The most distinctive residue at this site is an arginine on a target loop, just past a short helix and close to several tryptophans. The target is a Xaa-Pro dipeptidyl-peptidase C-terminal domain-containing protein from unclassified Lentisphaerota, possibly just one domain of it.

Target sequence: MKAERTWRDGDTVEIDMPAKLAVTVWPRTGSVTVDRGPLSYSVRIEEDWHRAGGTDTWPEWEVFPKSPWNYGLAIDRADPVASLEVKEKPVSTTQPWTLDAVPIEITAHARRIPNWRIEDNTVQALRQSPVRSDQPEETIRMVPLGCARLRMSCLPVIDNGPDAREW

Starting 85-residue minibinder: GVEMRYVEVPVPADASEEQIKEAVKKALRLSKKRGLSIVQRIEDGTYEVFLFASPDGLLQVIVDYDEETDEVEILKVKFQPYLRR

Every structure and outcome here comes from a prediction model, so real binding may differ. Edited residues always belong to the binder, and the partners they contact belong to the target.

## Step 1: positions 3, 35, 48 and 78

Combining Glu3→Gln, Gly35→Gln, Glu48→Met and Lys78→Leu seems to diminish predicted affinity sharply. In the starting design, Gly35 makes a backbone hydrogen bond with target Asn121, Glu48 hydrogen-bonds to Ser153, and Lys78 pairs with Asp35 and Ser40. Methionine and leucine cannot replace those polar side chains, but the model cannot place this variant reliably, so any explanation is tentative. The starting design stays.

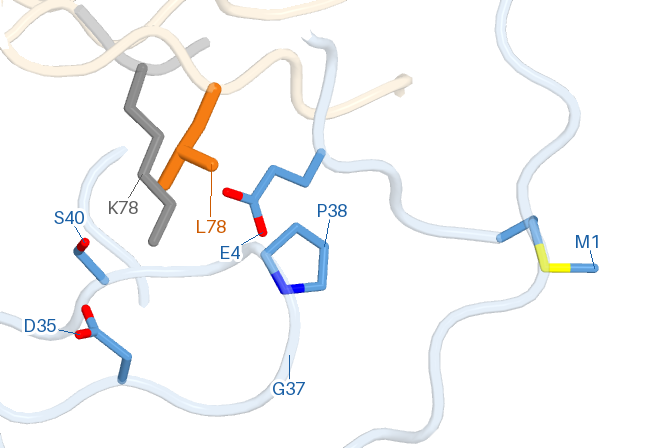
Lys78→Leu near target Asp35 and Ser40, with the old side chain gray, the new one orange and target residues blue. Throughout, dashed lines are the polar contacts of just the one model drawn; the text goes by what most predictions agree on, which may be fewer bonds.

## Step 2: positions 60 and 82

With Gln60→Arg and Tyr82→Arg, the modelled association seems to improve. Arg60, on a strand, keeps the hydrogen bond to target Ser40. Arg82 gives up the tyrosine's contact with Trp97 and sits near the like-charged Arg149, hardly an obvious gain. The benefit may lie elsewhere, as binder Glu8 and Ser37 both pick up target Arg151. Both edits are carried forward.

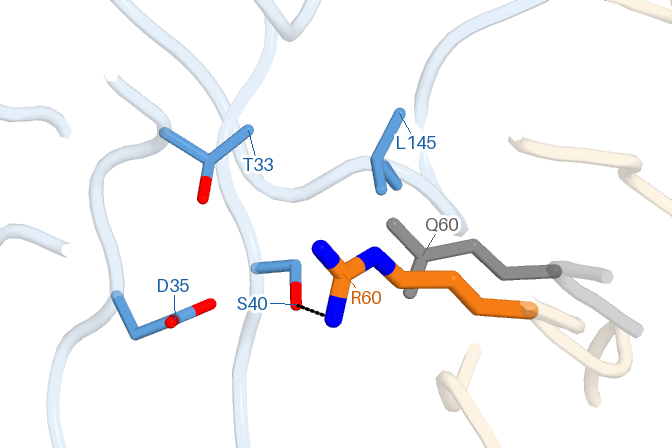
Gln60→Arg with target Thr33, Asp35, Ser40 and Leu145.

## Step 3: positions 6 and 8

The variant with Tyr6→Gln and Glu8→Val is annotated as lowering predicted affinity. Tyr6, in the binder's early loop, lies against target Trp49, Trp61 and Val63 and hydrogen-bonds to Arg149. Glutamine retains only packing against Arg149, while valine forfeits the salt bridge to Arg151. Either loss could explain the drop, and neither edit is kept.

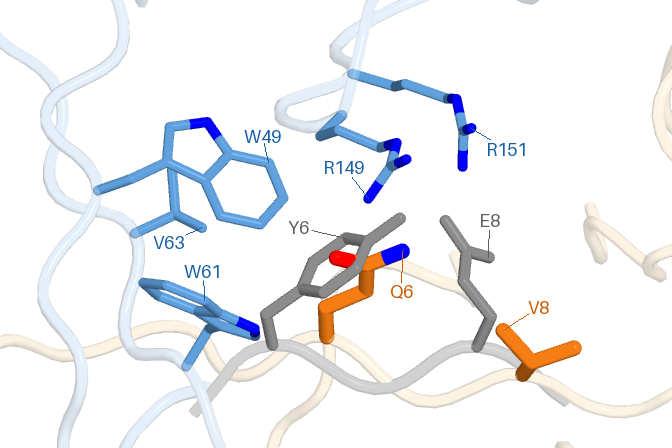
Tyr6→Gln and Glu8→Val with target Trp49, Trp61, Val63, Arg149 and Arg151.

## Step 4: positions 80 and 83

Gln80→Ala with Leu83→Pro seems to cut computed affinity heavily. From the last strand, Gln80 hydrogen-bonds to the backbone of target Pro38 and Ser40, which alanine's methyl group cannot do. Pro83 keeps most of the leucine's neighbours but loses Leu39, and the binder shifts position. The pair is dropped.

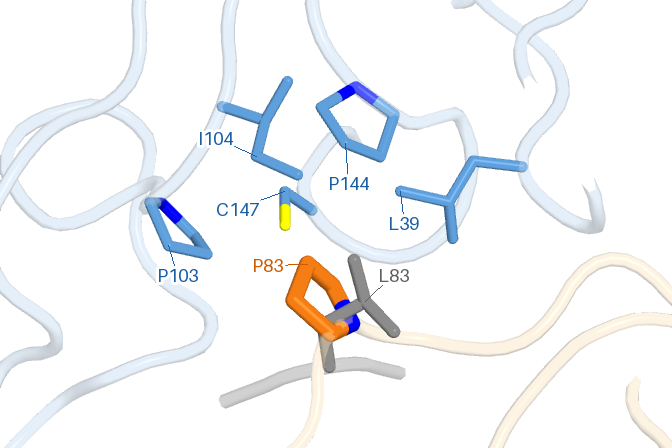
Leu83→Pro with target Leu39, Pro103, Pro144 and Cys147.

## Step 5: positions 36, 38, 60 and 82

With Leu36→Lys, Ile38→Val, Arg60→Val and Arg82→Met, the predicted association seems to deteriorate. Leu36 rests on a hydrophobic patch formed by target Pro65, Trp69, Ile118 and Val123, and the charged lysine largely leaves it. Val60 loses the Ser40 hydrogen bond, and the binder sits differently. The vacated patch is a plausible cause, though not an isolated one. The step 2 design stays.

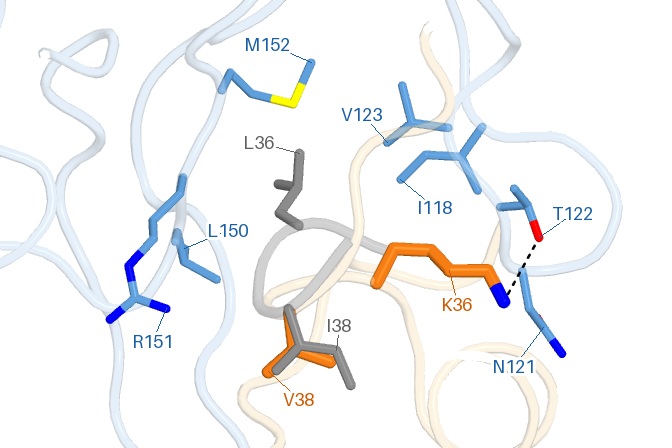
Leu36→Lys and Ile38→Val with target Ile118, Thr122, Val123 and Arg151.

## Step 6: positions 48, 50, 60 and 84

The variant carrying Glu48→Ala, Phe50→Leu, Arg60→Lys and Arg84→Met is annotated as strongly affinity-lowering in the model. Ala48 loses the hydrogen bond to target Ser153, and Met84 leaves Trp97. Leu50 and Lys60 keep their predecessors' partners, although leucine offers Leu145 and Arg151 less surface than a ring does. Binder Glu8 also loses its salt bridge. None of this is carried forward.

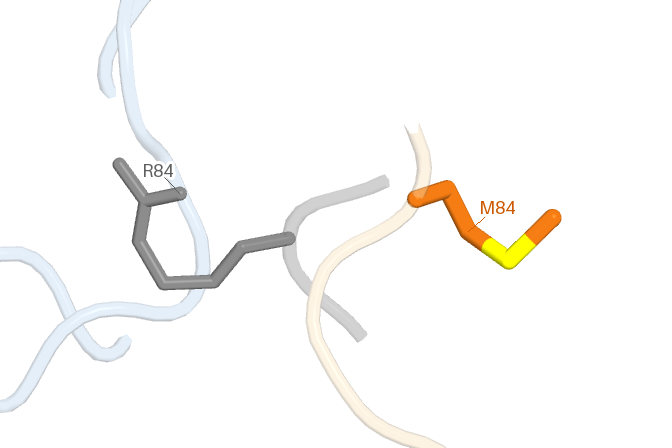
Arg84→Met, with the old binder laid onto the new pose and no target residue near enough to draw.

## Step 7: positions 8, 36, 42 and 62

Together, Glu8→Met, Leu36→Ile, Ile42→Leu and Ile62→His seem to diminish expected affinity greatly. Met8 cannot pair with target Arg151. Ile36 loses both the hydrophobic patch and a backbone hydrogen bond to Arg151, hinting that shape matters here as well as greasiness. Leu42 moves off Trp26, while His62 settles against it. The set is discarded.

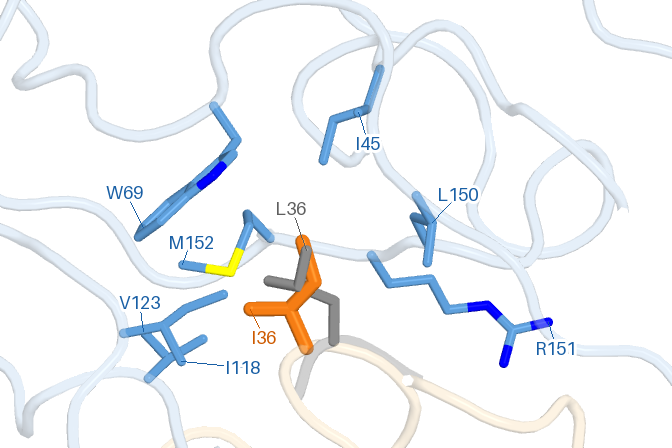
Leu36→Ile with target Trp69, Ile118, Val123, Leu150 and Arg151.

## Step 8: positions 53 and 84

With Ala53→Leu and Arg84→Pro, the computed association seems to improve. Neither residue at strand position 53 makes lasting contact with the target. In the tail, Pro84 trades Trp97 for the nonpolar Val91 and Pro103. Proline may also stiffen the tail, but the two edits are not tested separately. Both join the best design so far.

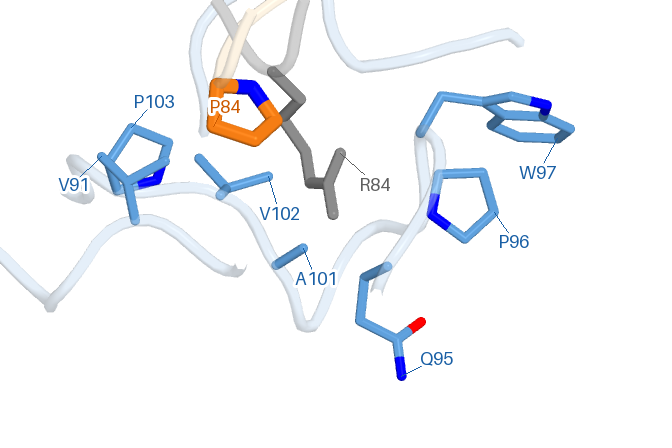
Arg84→Pro with target Val91, Trp97 and Pro103.

## Step 9: positions 3, 54, 82 and 83

The variant with Glu3→His, Ser54→Asp, Arg82→Ser and Leu83→Arg is annotated as enhancing predicted affinity. His3 hydrogen-bonds to target Glu62, which a glutamate would tend to repel, and the Asp54 backbone reaches Arg8. Ser82 replaces a like-charge encounter with hydrogen bonds to Arg149 and the Gly146 backbone.

Arg83 leaves the leucine's site to lie along Gln95 and Trp97 and bond to the Cys147 backbone, though it brings its own positive charge near Arg149. The added hydrogen bonds probably outweigh that cost. All four edits are kept.

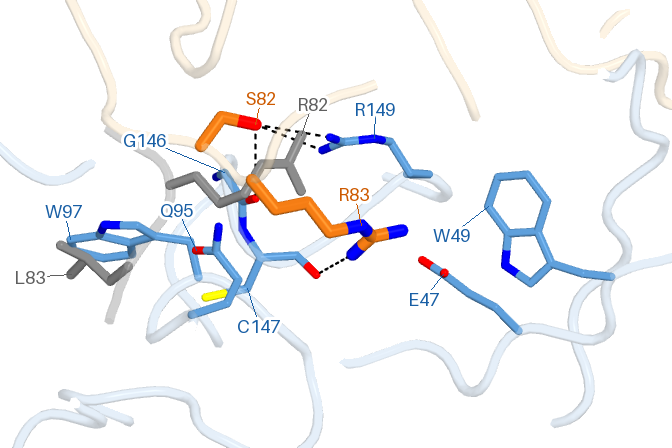
Leu83→Arg and Arg82→Ser with target Gln95, Trp97, Gly146, Cys147 and Arg149, the old binder laid onto the new pose.

## Step 10: positions 5 and 14

Arg5→Lys with Asp14→Glu seems to leave predicted affinity intact. Both loop edits conserve charge. Lys5 loses the salt bridge to target Glu60, suggesting that this pairing is dispensable, and position 14 only grazes Trp7 either way. With no clear gain, the step 9 design stays.

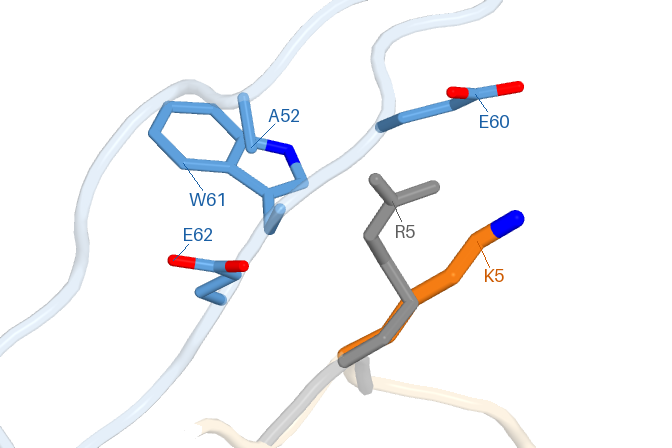
Arg5→Lys with target Glu60, Trp61 and Glu62.

## Step 11: positions 8 and 33

With Glu8→Lys and Lys33→Tyr, the modelled association seems to deteriorate. By now Glu8 bridges both target Arg149 and Arg151, and lysine loses both while bringing the same charge as theirs. Position 33 only brushes Asn121 before and after, so the charge reversal is the likelier cause. Neither edit is kept.

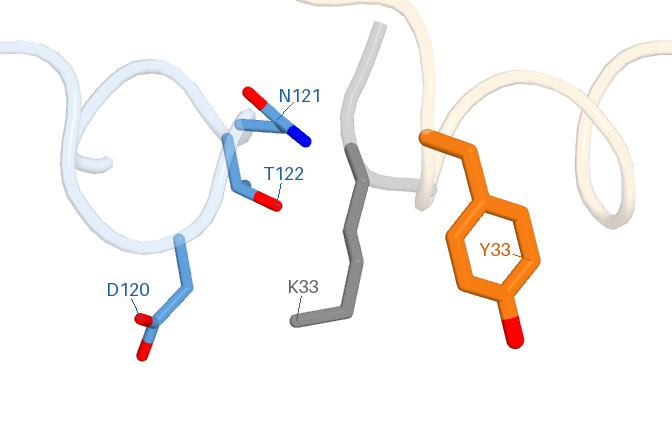
Lys33→Tyr with target Asp120, Asn121 and Thr122.

## Step 12: positions 43 and 79

The variant with Glu43→Lys and Phe79→Met is annotated as lowering computed affinity. At the end of the first strand, Glu43 lies against target Trp26, forms a salt bridge with Arg28 and hydrogen-bonds to the backbone of Arg28 and Thr29. Lysine keeps only packing on Thr29, as might be expected of a cation at a site suited to a carboxylate. Met79 also loses the ring's contact with Arg8. The pair is dropped.

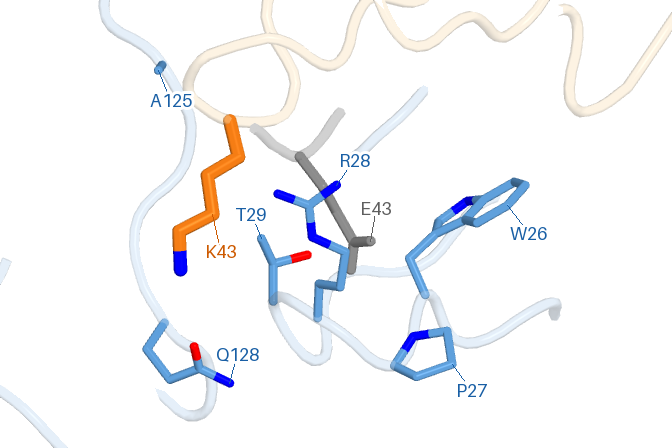
Glu43→Lys with target Trp26, Arg28 and Thr29.

## Step 13: positions 5, 6, 81 and 84

Combining Arg5→Ile, Tyr6→Trp, Pro81→Phe and Pro84→Asp seems to diminish predicted affinity severely. Trp6 keeps the tyrosine's packing partners but loses the hydrogen bond to target Arg149. The backbone at 84 and binder Ser82 lose their bonds to that arginine too, perhaps because the tail loosens without its prolines. Phe81 leaves Leu39, and Ile5 cannot pair with Glu60. The step 9 design stays.

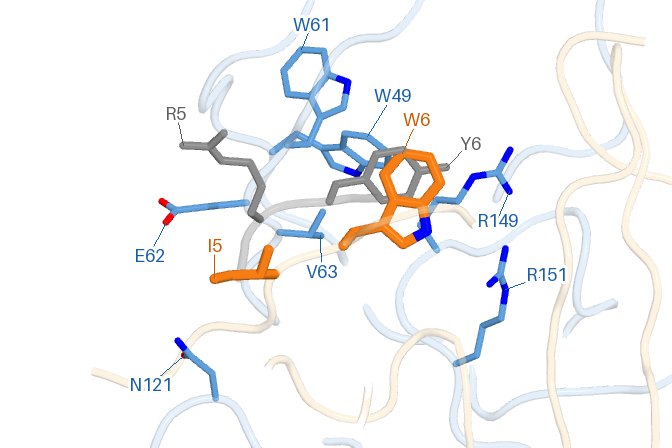
Tyr6→Trp and Arg5→Ile with target Trp49, Trp61, Glu62, Val63 and Arg149.

## Step 14: positions 6, 13, 55 and 60

With Tyr6→Leu, Ala13→Lys, Pro55→Leu and Arg60→Lys, the expected association seems to deteriorate badly. Leu6 also preserves the packing without the hydrogen bond to target Arg149, which suggests that tyrosine's hydroxyl matters. Lys13 loses a backbone hydrogen bond with Trp7, and Leu55 makes no lasting contact. Lys60 gains Asp35 and Ser40, evidently too little to compensate. The set is discarded.

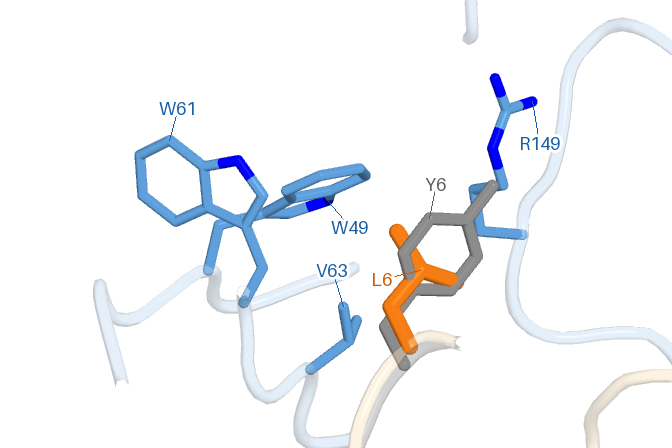
Tyr6→Leu with target Trp49, Trp61, Val63 and Arg149.

## Step 15: positions 55 and 58

The variant with Pro55→Glu and Leu58→Gln is annotated as affinity-lowering in the model. On the third strand, Leu58 sits against target Leu145 and Arg151. Glutamine swaps that packing for a hydrogen bond to Arg151, apparently a poor trade. Pro55 hardly contacts the target, but replacing it could change its loop's shape. Neither edit is kept.

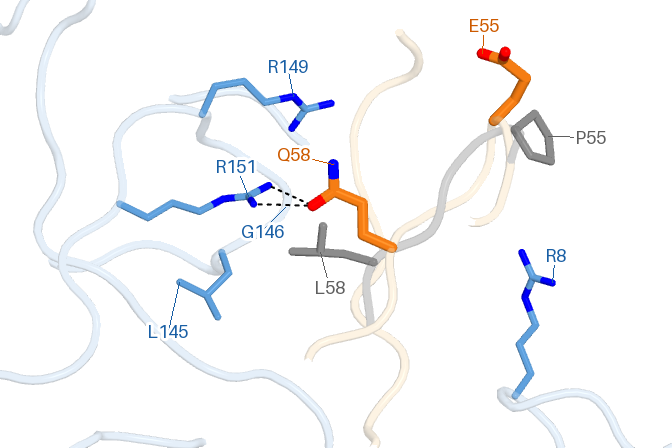
Leu58→Gln and Pro55→Glu with target Arg8, Leu145 and Arg151.

## What this target favors

The step 9 design is the best overall, with a confidently modelled interface and far better predicted binding than the start. It carries Glu3→His, Ala53→Leu, Ser54→Asp, Gln60→Arg, Tyr82→Ser, Leu83→Arg and Arg84→Pro.

Final sequence: GVHMRYVEVPVPADASEEQIKEAVKKALRLSKKRGLSIVQRIEDGTYEVFLFLDPDGLLRVIVDYDEETDEVEILKVKFQPSRPR

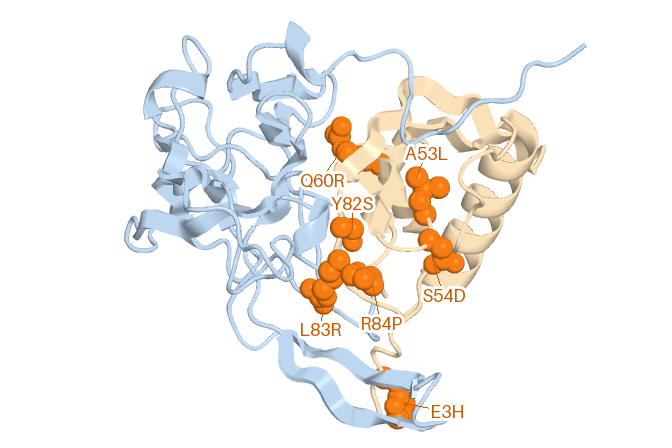
The final complex, with the target pale blue, the binder pale orange and side chains that differ from the start as orange spheres.

Edits always come in groups, so single-position preferences are inferences. The predictions favor acidic binder residues facing the target's arginines: Glu8 for Arg149 and Arg151, and Glu43 for Arg28. They favor tyrosine at 6, whose ring meets Trp49 and Trp61 while its hydroxyl can reach Arg149. Nonpolar packing comes from Leu36 on the patch around Trp69, and from Phe50 and Leu58 on Leu145.

Among polar contacts, the model favors binder Glu48 at target Ser153, Gln80 at Ser40, His3 at Glu62, and a Pro81-Ser82-Arg83-Pro84 tail beside Trp97 and Arg149. It disfavors removing or reversing the charge at 8, reversing it at 43, and shortening the side chains at 48 and 80. Even conservative-looking swaps for Tyr6 or Leu36 appear only in variants predicted to bind much more weakly.